A binding site that mixes a few nonpolar side chains with lysines, arginines, glutamates and exposed loop backbone poses a problem of balance: a partner must cover the greasy surface without stripping water from polar groups it cannot satisfy. The site examined here belonged to a HEAT repeat domain-containing protein from Clostridium, and the partner was a 76-residue minibinder. All structures were models, and whether a mutation strengthened, weakened or preserved binding was decided by computation, not measurement.

Target sequence: MKSSKEELKKRGYIEDVDITNDYKLLTLDELCVLLESKKAFERTIAIRLLENCDNILQSDLGIILLETLVKEKSLYTKIEICNALEKGDSEIAKQMLSYVGKIGENQHVKLPNEVSQKISYPLPRDIIARVMGKMNKSVLPILVEALNDYDVFAIREVIDGIGFLCFYNDIPNECFVVKKLIKCYEEYKDDYILRWKITMAFSAFNNEFATYELKKIIRNDNEELIIKEANRALKLIEKLCK

Starting binder sequence: MDNEDLSREELAEFVEDLREFQFGDPDGDEQAKFEGLGKFIETVPDSQLDVLKKVADSEDPEEQLQAFLKVYEKET

In silico complex, binder last:
Amino acid sequence: MKSSKEELKKRGYIEDVDITNDYKLLTLDELCVLLESKKAFERTIAIRLLENCDNILQSDLGIILLETLVKEKSLYTKIEICNALEKGDSEIAKQMLSYVGKIGENQHVKLPNEVSQKISYPLPRDIIARVMGKMNKSVLPILVEALNDYDVFAIREVIDGIGFLCFYNDIPNECFVVKKLIKCYEEYKDDYILRWKITMAFSAFNNEFATYELKKIIRNDNEELIIKEANRALKLIEKLCK
Amino acid sequence: MDNEDLSREELAEFVEDLREFQFGDPDGDEQAKFEGLGKFIETVPDSQLDVLKKVADSEDPEEQLQAFLKVYEKET
Repeated sequence: MKSSKEELKKRGYIEDVDITNDYKLLTLDELCVLLESKKAFERTIAIRLLENCDNILQSDLGIILLETLVKEKSLYTKIEICNALEKGDSEIAKQMLSYVGKIGENQHVKLPNEVSQKISYPLPRDIIARVMGKMNKSVLPILVEALNDYDVFAIREVIDGIGFLCFYNDIPNECFVVKKLIKCYEEYKDDYILRWKITMAFSAFNNEFATYELKKIIRNDNEELIIKEANRALKLIEKLCK
Repeated sequence: MDNEDLSREELAEFVEDLREFQFGDPDGDEQAKFEGLGKFIETVPDSQLDVLKKVADSEDPEEQLQAFLKVYEKET
């Protein structure tokens, strides 16, 4: 009888039993060779073993993971790479910024038809922003600084990372982050996707600057969806009492 | 084309994991589309399932999800 998941292995799926002792004995150099395997599940095994390898520098691991992610097409192997990056440190986060907005085509190119009705924060569509939003909150300064140093398409995705990270963490110095977002909103006022994403990100902060700005957006913004998003953000702040 | 293609169950799992990876837990119109796609996979005859299985052989997850939705929308 054929395993119910055997064909998923061709798409990079693995289970713990697939990591046999022969794989576990591979050296770092041999794992880097395994990353080039034509078999997707072997590439996934290589990634899992590399992230747990004691003799790899985190800066080298980050480079390997990101270079592999750019070319990787197998779903479960991509998921494994993203899970490994999520556990990375601030140096890996700095490396990731070079890729933000550049992998895949899942990024918003128009406003959605409606705002979310859930109390959760929407998953960032950009694969890099998604991972960065799930990393340790210590990467937040790296994301905030990127608002000054990147093109508008990358900044759109960075904003999603900031919002997601801040929504699910207790953030020291929230007022600093909010002020940076307000400045970004004003600097890129002609980009309604960016304005929408910043409006959504204000839901992550329970402070007078975010609340004041949301009320200002409701009065002054010309996009109906953004006004609805600002109203949603105020409701979330009140409901969650961060 | 052959007996070594994804089963209906494996295809459903692949599409669910693809949705989760690309969109997380959406609501509204996106939620309705993905729920419809899931039910479509569960119910169509094996001959129509073969079209979806060919989409699953695409190597780019970004393209796969849109292709799945395009097949679903064309058949409904």

In the starting model, the binder's first helix lay against target Leu8, Leu75, Tyr76 and Ile79, and the loop after it reached target Ser116 and Lys118. Each step was compared with the parent, meaning the best design up to that point.

The first step combined L18M, in the first helix, with D27S, in the following loop. This variant was predicted to bind the target about as well as the parent. Binder Met18 rested on target Leu75, as leucine had. Binder Asp27 had hydrogen-bonded to target Ser116 and the backbone of Gln117 and Lys118, whereas serine bonded to the backbone of target Glu114, apparently exchanging one polar anchorage for another. The starting design remained the parent.

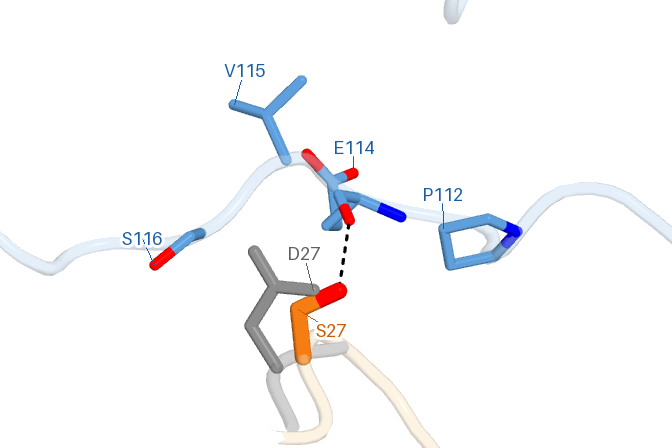
D27S near target Glu114 and Ser116, with the old binder laid onto the new pose; in the close-ups the old side chain is gray, the new one orange and target residues blue. Here and below, any dashes link polar atoms that lie close in one sampled model; the text counts only contacts that most of the models share.

In comparison to the parent, the binder carrying D29A and E59R showed no change in predicted affinity, and neither mutation was kept. Alanine at position 29, in the second helix, preserved the backbone hydrogen bond to target Glu114 while removing a nearby like charge. In the loop before the fourth helix, binder Arg59 only grazed target Lys73, against which glutamate had lain.

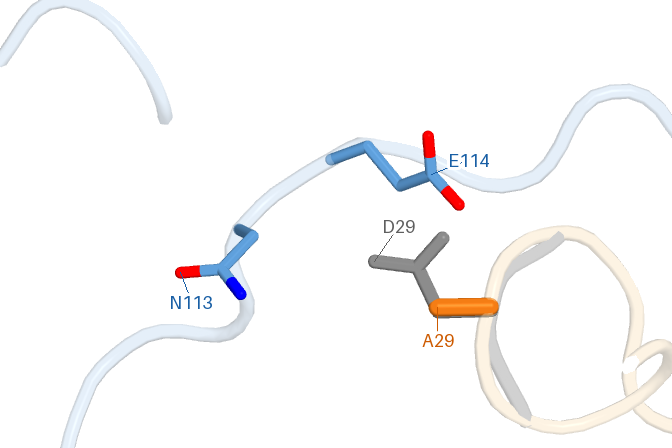
D29A beside target Asn113 and Glu114.

The F23I, E59K form of the binder was expected to grip the target far less tightly and was discarded. Binder Phe23, in the first helix, had lain against target Arg125; isoleucine scarcely reached it, and the pose shifted. Lys59 made only glancing contact with target Lys73, much like the tolerated arginine. The likelier cause was therefore loss of the ring, whose flat face suits an arginine side chain.

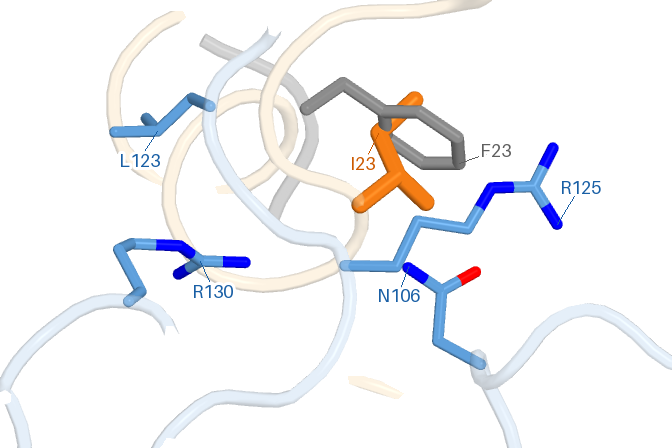
F23I with target Asn106, Leu123, Arg125 and Arg130.

Carrying F21Y and P61Y, the modelled complex appeared less stable than that of the parent, which was retained. Binder Phe21, in the first helix, had nestled among target Leu75, Lys78, Ile79, Cys82 and Ile127. Tyrosine lost Lys78 and Cys82, perhaps because its hydroxyl fitted this largely nonpolar pocket poorly. In the fourth helix, binder Tyr61 gained a backbone hydrogen bond to target Lys73, which proline cannot donate. The two effects were not separated.

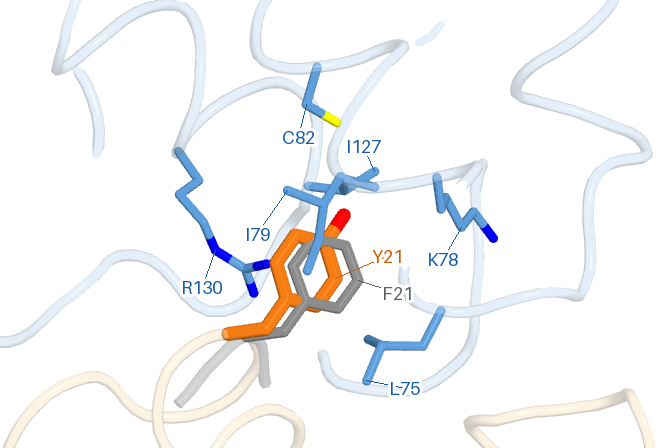
F21Y among target Leu75, Lys78, Ile79, Cys82, Ile127 and Arg130.

The E4S, D29V variant was predicted to bind about as well as the parent and was not adopted. Binder Glu4, near the amino terminus, had only brushed the target, and serine made no persistent contact. Valine at position 29 kept the bond to target Glu114, as expected of a bond made through the binder's backbone.

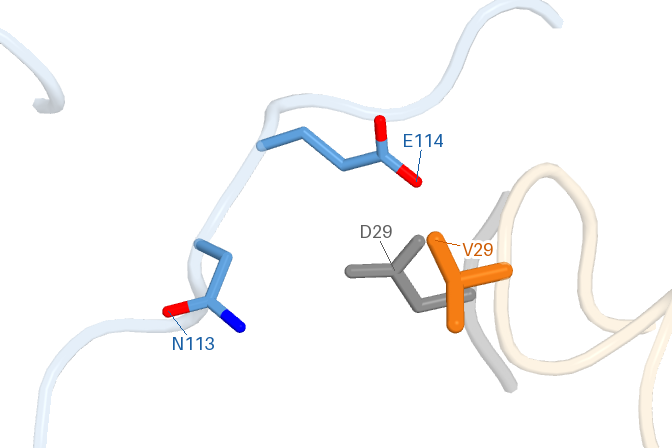
D29V beside target Asn113 and Glu114.

Relative to the parent, the binder with F14V and E62Q showed a loss of computed affinity, and both mutations were dropped. In the first helix, Phe14 had spanned target Leu8, Arg11, Leu75 and Tyr76, but the smaller valine reached only Arg11. In the fourth helix, binder Gln62 gave up the hydrogen bonds that glutamate had accepted from the backbone of target Glu105 and Asn106. Either loss could have accounted for the result.

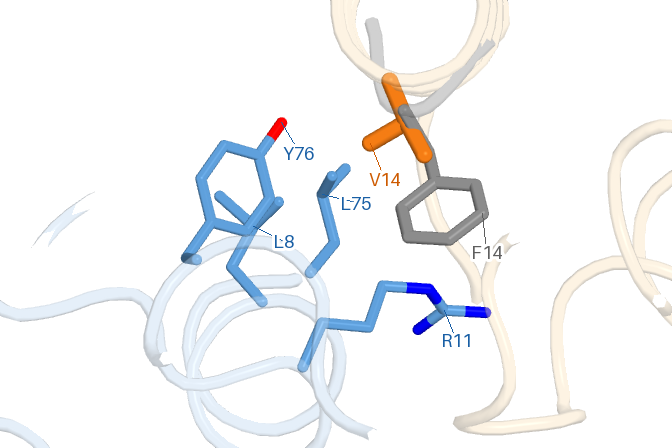
F14V with target Leu8, Arg11, Leu75 and Tyr76.

The F14Y, Q22L form was predicted to grip the target more tightly and became the parent. Binder Tyr14 covered the same target residues as phenylalanine, consistent with a ring suiting this patch. Further along the first helix, Leu22 kept glutamine's backbone hydrogen bond to target Asn106 and added one to target Arg130. Some peripheral packing on target Leu8 and Lys73 was lost. The contacts did not fully explain the gain, and neither mutation could be credited alone.

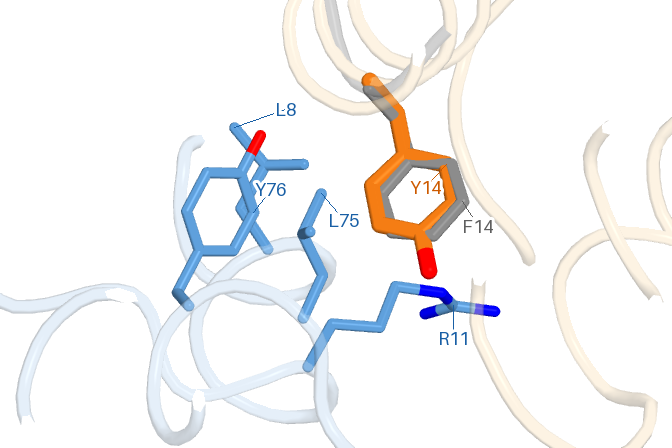
F14Y with target Leu8, Arg11, Leu75 and Tyr76.

With E13Y and D17Y, both in the first helix, the complex appeared less stable in the model, so the parent stood. Position 13 stayed marginal to the interface. Binder Asp17 had both touched and hydrogen-bonded to target Tyr76, whereas Tyr17 only touched it, suggesting that added bulk was a poor substitute for a well-placed carboxylate.

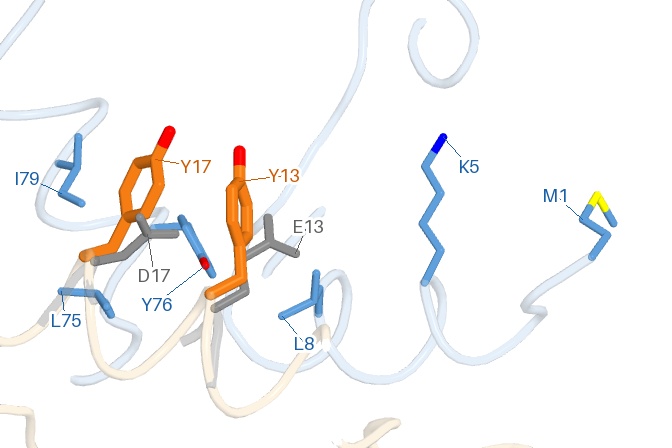
D17Y and E13Y near target Lys5, Leu8, Leu75 and Tyr76.

The F21K, P61Q variant was computed to bind far worse and was rejected. Of the pocket residues contacted by binder Phe21, lysine retained only target Ile79, and it brought a positive charge toward target Lys78 and Arg130. Binder Phe23 also lost its contact with target Arg125. Binder Gln61 formed hydrogen bonds to target Lys78 and the Lys73 backbone, so the vacated pocket seemed the more probable cause.

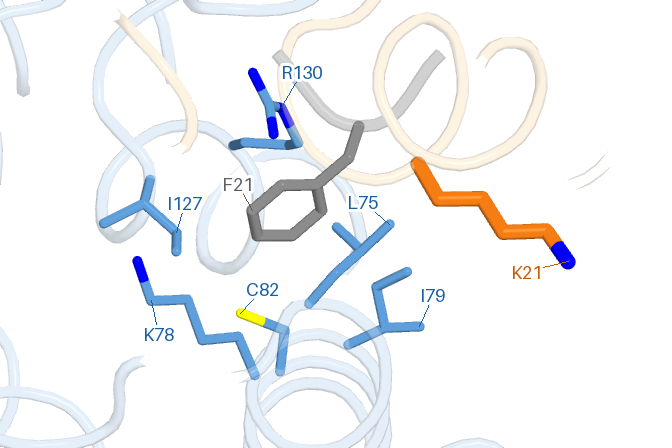
F21K among target Leu75, Lys78, Ile79, Cys82, Ile127 and Arg130.

Compared with the parent, the binder carrying E9K and L22E lost predicted affinity and was set aside. Position 9, in the first helix, made no lasting target contact with either residue. Binder Glu22 kept the backbone bond to target Asn106 but not that to Arg130. A carboxylate may have been costly to desolvate here, although an effect of the charge reversal at position 9 was not excluded.

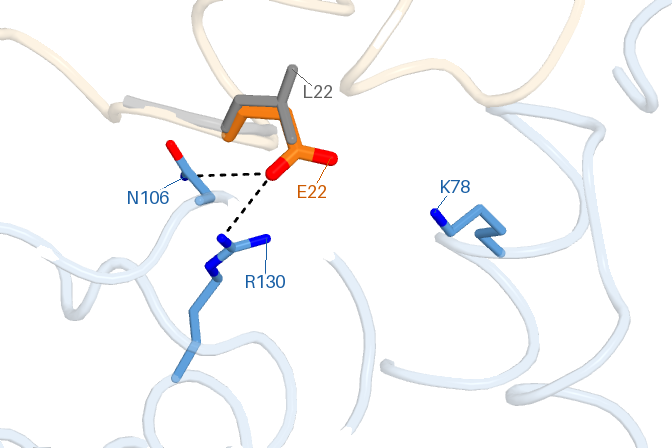
L22E with target Lys78, Asn106 and Arg130.

The D5N, V51E form was expected to hold the target about as tightly, and the parent was unchanged. Binder position 5, in the amino-terminal loop, only skimmed target Glu7 whether charged or neutral. Position 51, in the third helix, lay outside the interface.

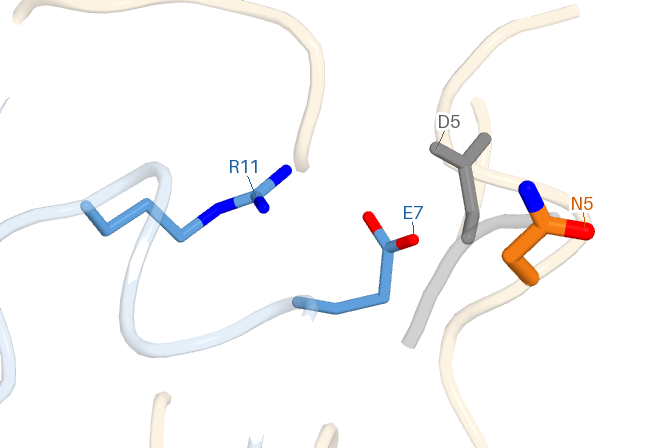
D5N near target Glu7 and Arg11.

Carrying E13N and F21N, the predicted complex appeared less stable, and the pair was not retained. Binder Asn13 lost what little contact glutamate had made. Asn21 still touched target Leu75 and hydrogen-bonded to Lys78, but left target Ile79, Cys82 and Ile127 behind, and the pose shifted. As with tyrosine and lysine, a more polar residue appeared unable to fill this pocket as phenylalanine did.

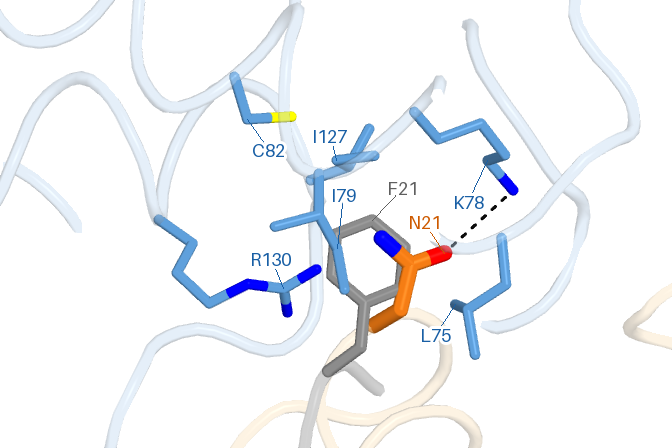
F21N among target Leu75, Lys78, Ile79, Cys82, Ile127 and Arg130.

The E9H, L18I variant was predicted to bind about equally well and did not replace the parent. Binder His9 stayed clear of the target. Ile18 leaned on target Leu75 as leucine and methionine had, suggesting that this contact tolerated nonpolar side chains of different shapes.

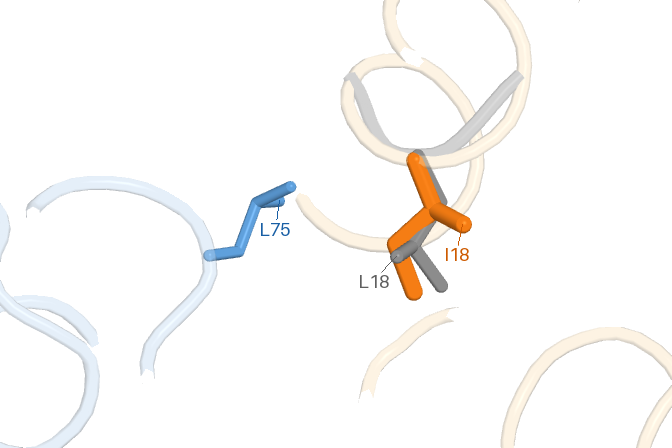
L18I against target Leu75.

Against the parent, the binder with E13M and D57E showed essentially unchanged computed affinity, and neither mutation was carried forward. Binder Met13 gained packing on target Leu8 and Tyr13, while the longer Glu57, in the third helix, lost the salt bridge that aspartate had made with target Arg11. The changes may have offset each other, or both may have mattered little.

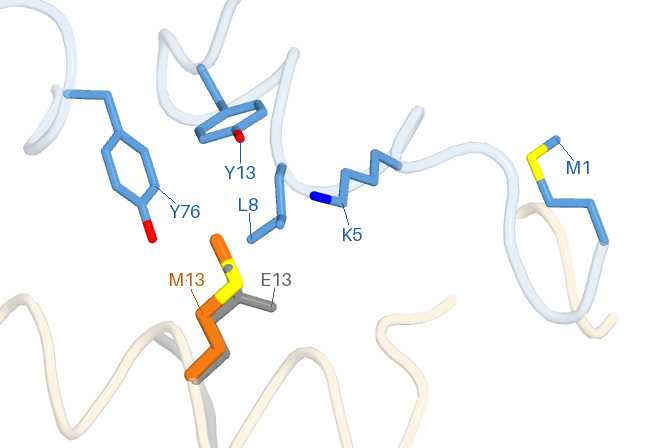
E13M with target Met1, Lys5, Leu8, Tyr13 and Tyr76.

The D27S, P61S form was predicted to grip the target more tightly and became the parent. Binder Ser27 again traded the contacts around target Ser116 for the Glu114 backbone, and binder Glu20 gained contacts with target Leu123 and Arg130, while Leu22 lost its bond to Arg130. Binder Pro61 had only packed against target Leu75 and Lys78; serine stayed on Leu75 and hydrogen-bonded to Lys78 and the Lys73 backbone, using a hydroxyl and a backbone amide hydrogen that proline lacks. Because D27S had brought no gain alongside L18M, Ser61 was a plausible contributor, but it was never tested alone.

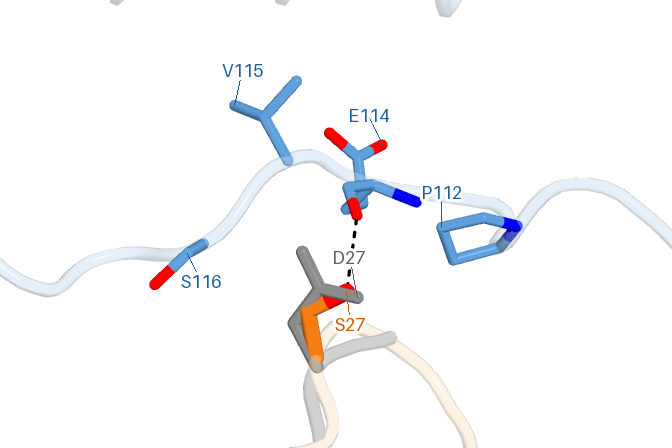
D27S near target Glu114 and Ser116, with the old binder laid onto the new pose.

The best design overall carried F14Y, Q22L, D27S and P61S. It was predicted to bind better than the starting design, with a confidently modelled interface.

Final binder sequence: MDNEDLSREELAEYVEDLREFLFGDPSGDEQAKFEGLGKFIETVPDSQLDVLKKVADSEDSEEQLQAFLKVYEKET

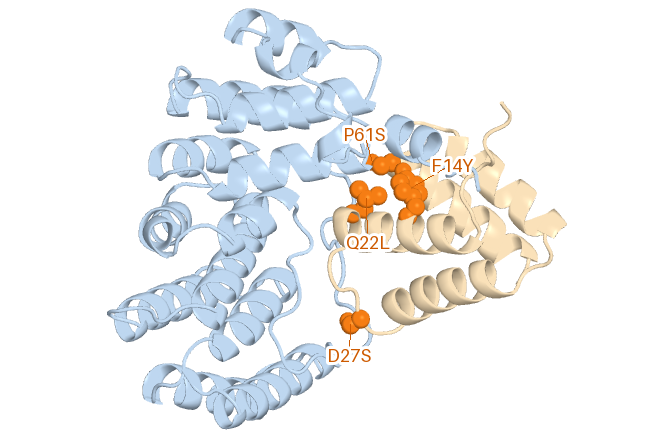
The whole final complex, with the target in pale blue, the binder in pale orange and side chains that differ from the start as orange spheres.

Taken together, the predictions favored an interface carried by aromatic residues on the binder's first helix: Phe21 in the pocket around target Ile79, Cys82 and Ile127, Phe23 against target Arg125, and a ring at position 14 across target Arg11, Leu75 and Tyr76. The best design paired Tyr14 with Leu22, and position 18 accepted several nonpolar side chains. Around this core, the models favored hydrogen-bonding residues: binder Asp17 for target Tyr76, Glu62 for target Asn106, and Ser61, together with Ser27, for target Lys78 and loop backbone. Binder positions 4, 5, 29 and 51 appeared permissive. Although every mutation was tested in a pair, the predictions argued against polar or charged residues at position 21, small branched replacements for the rings at 14 and 23, tyrosine at 17 and glutamate at 22.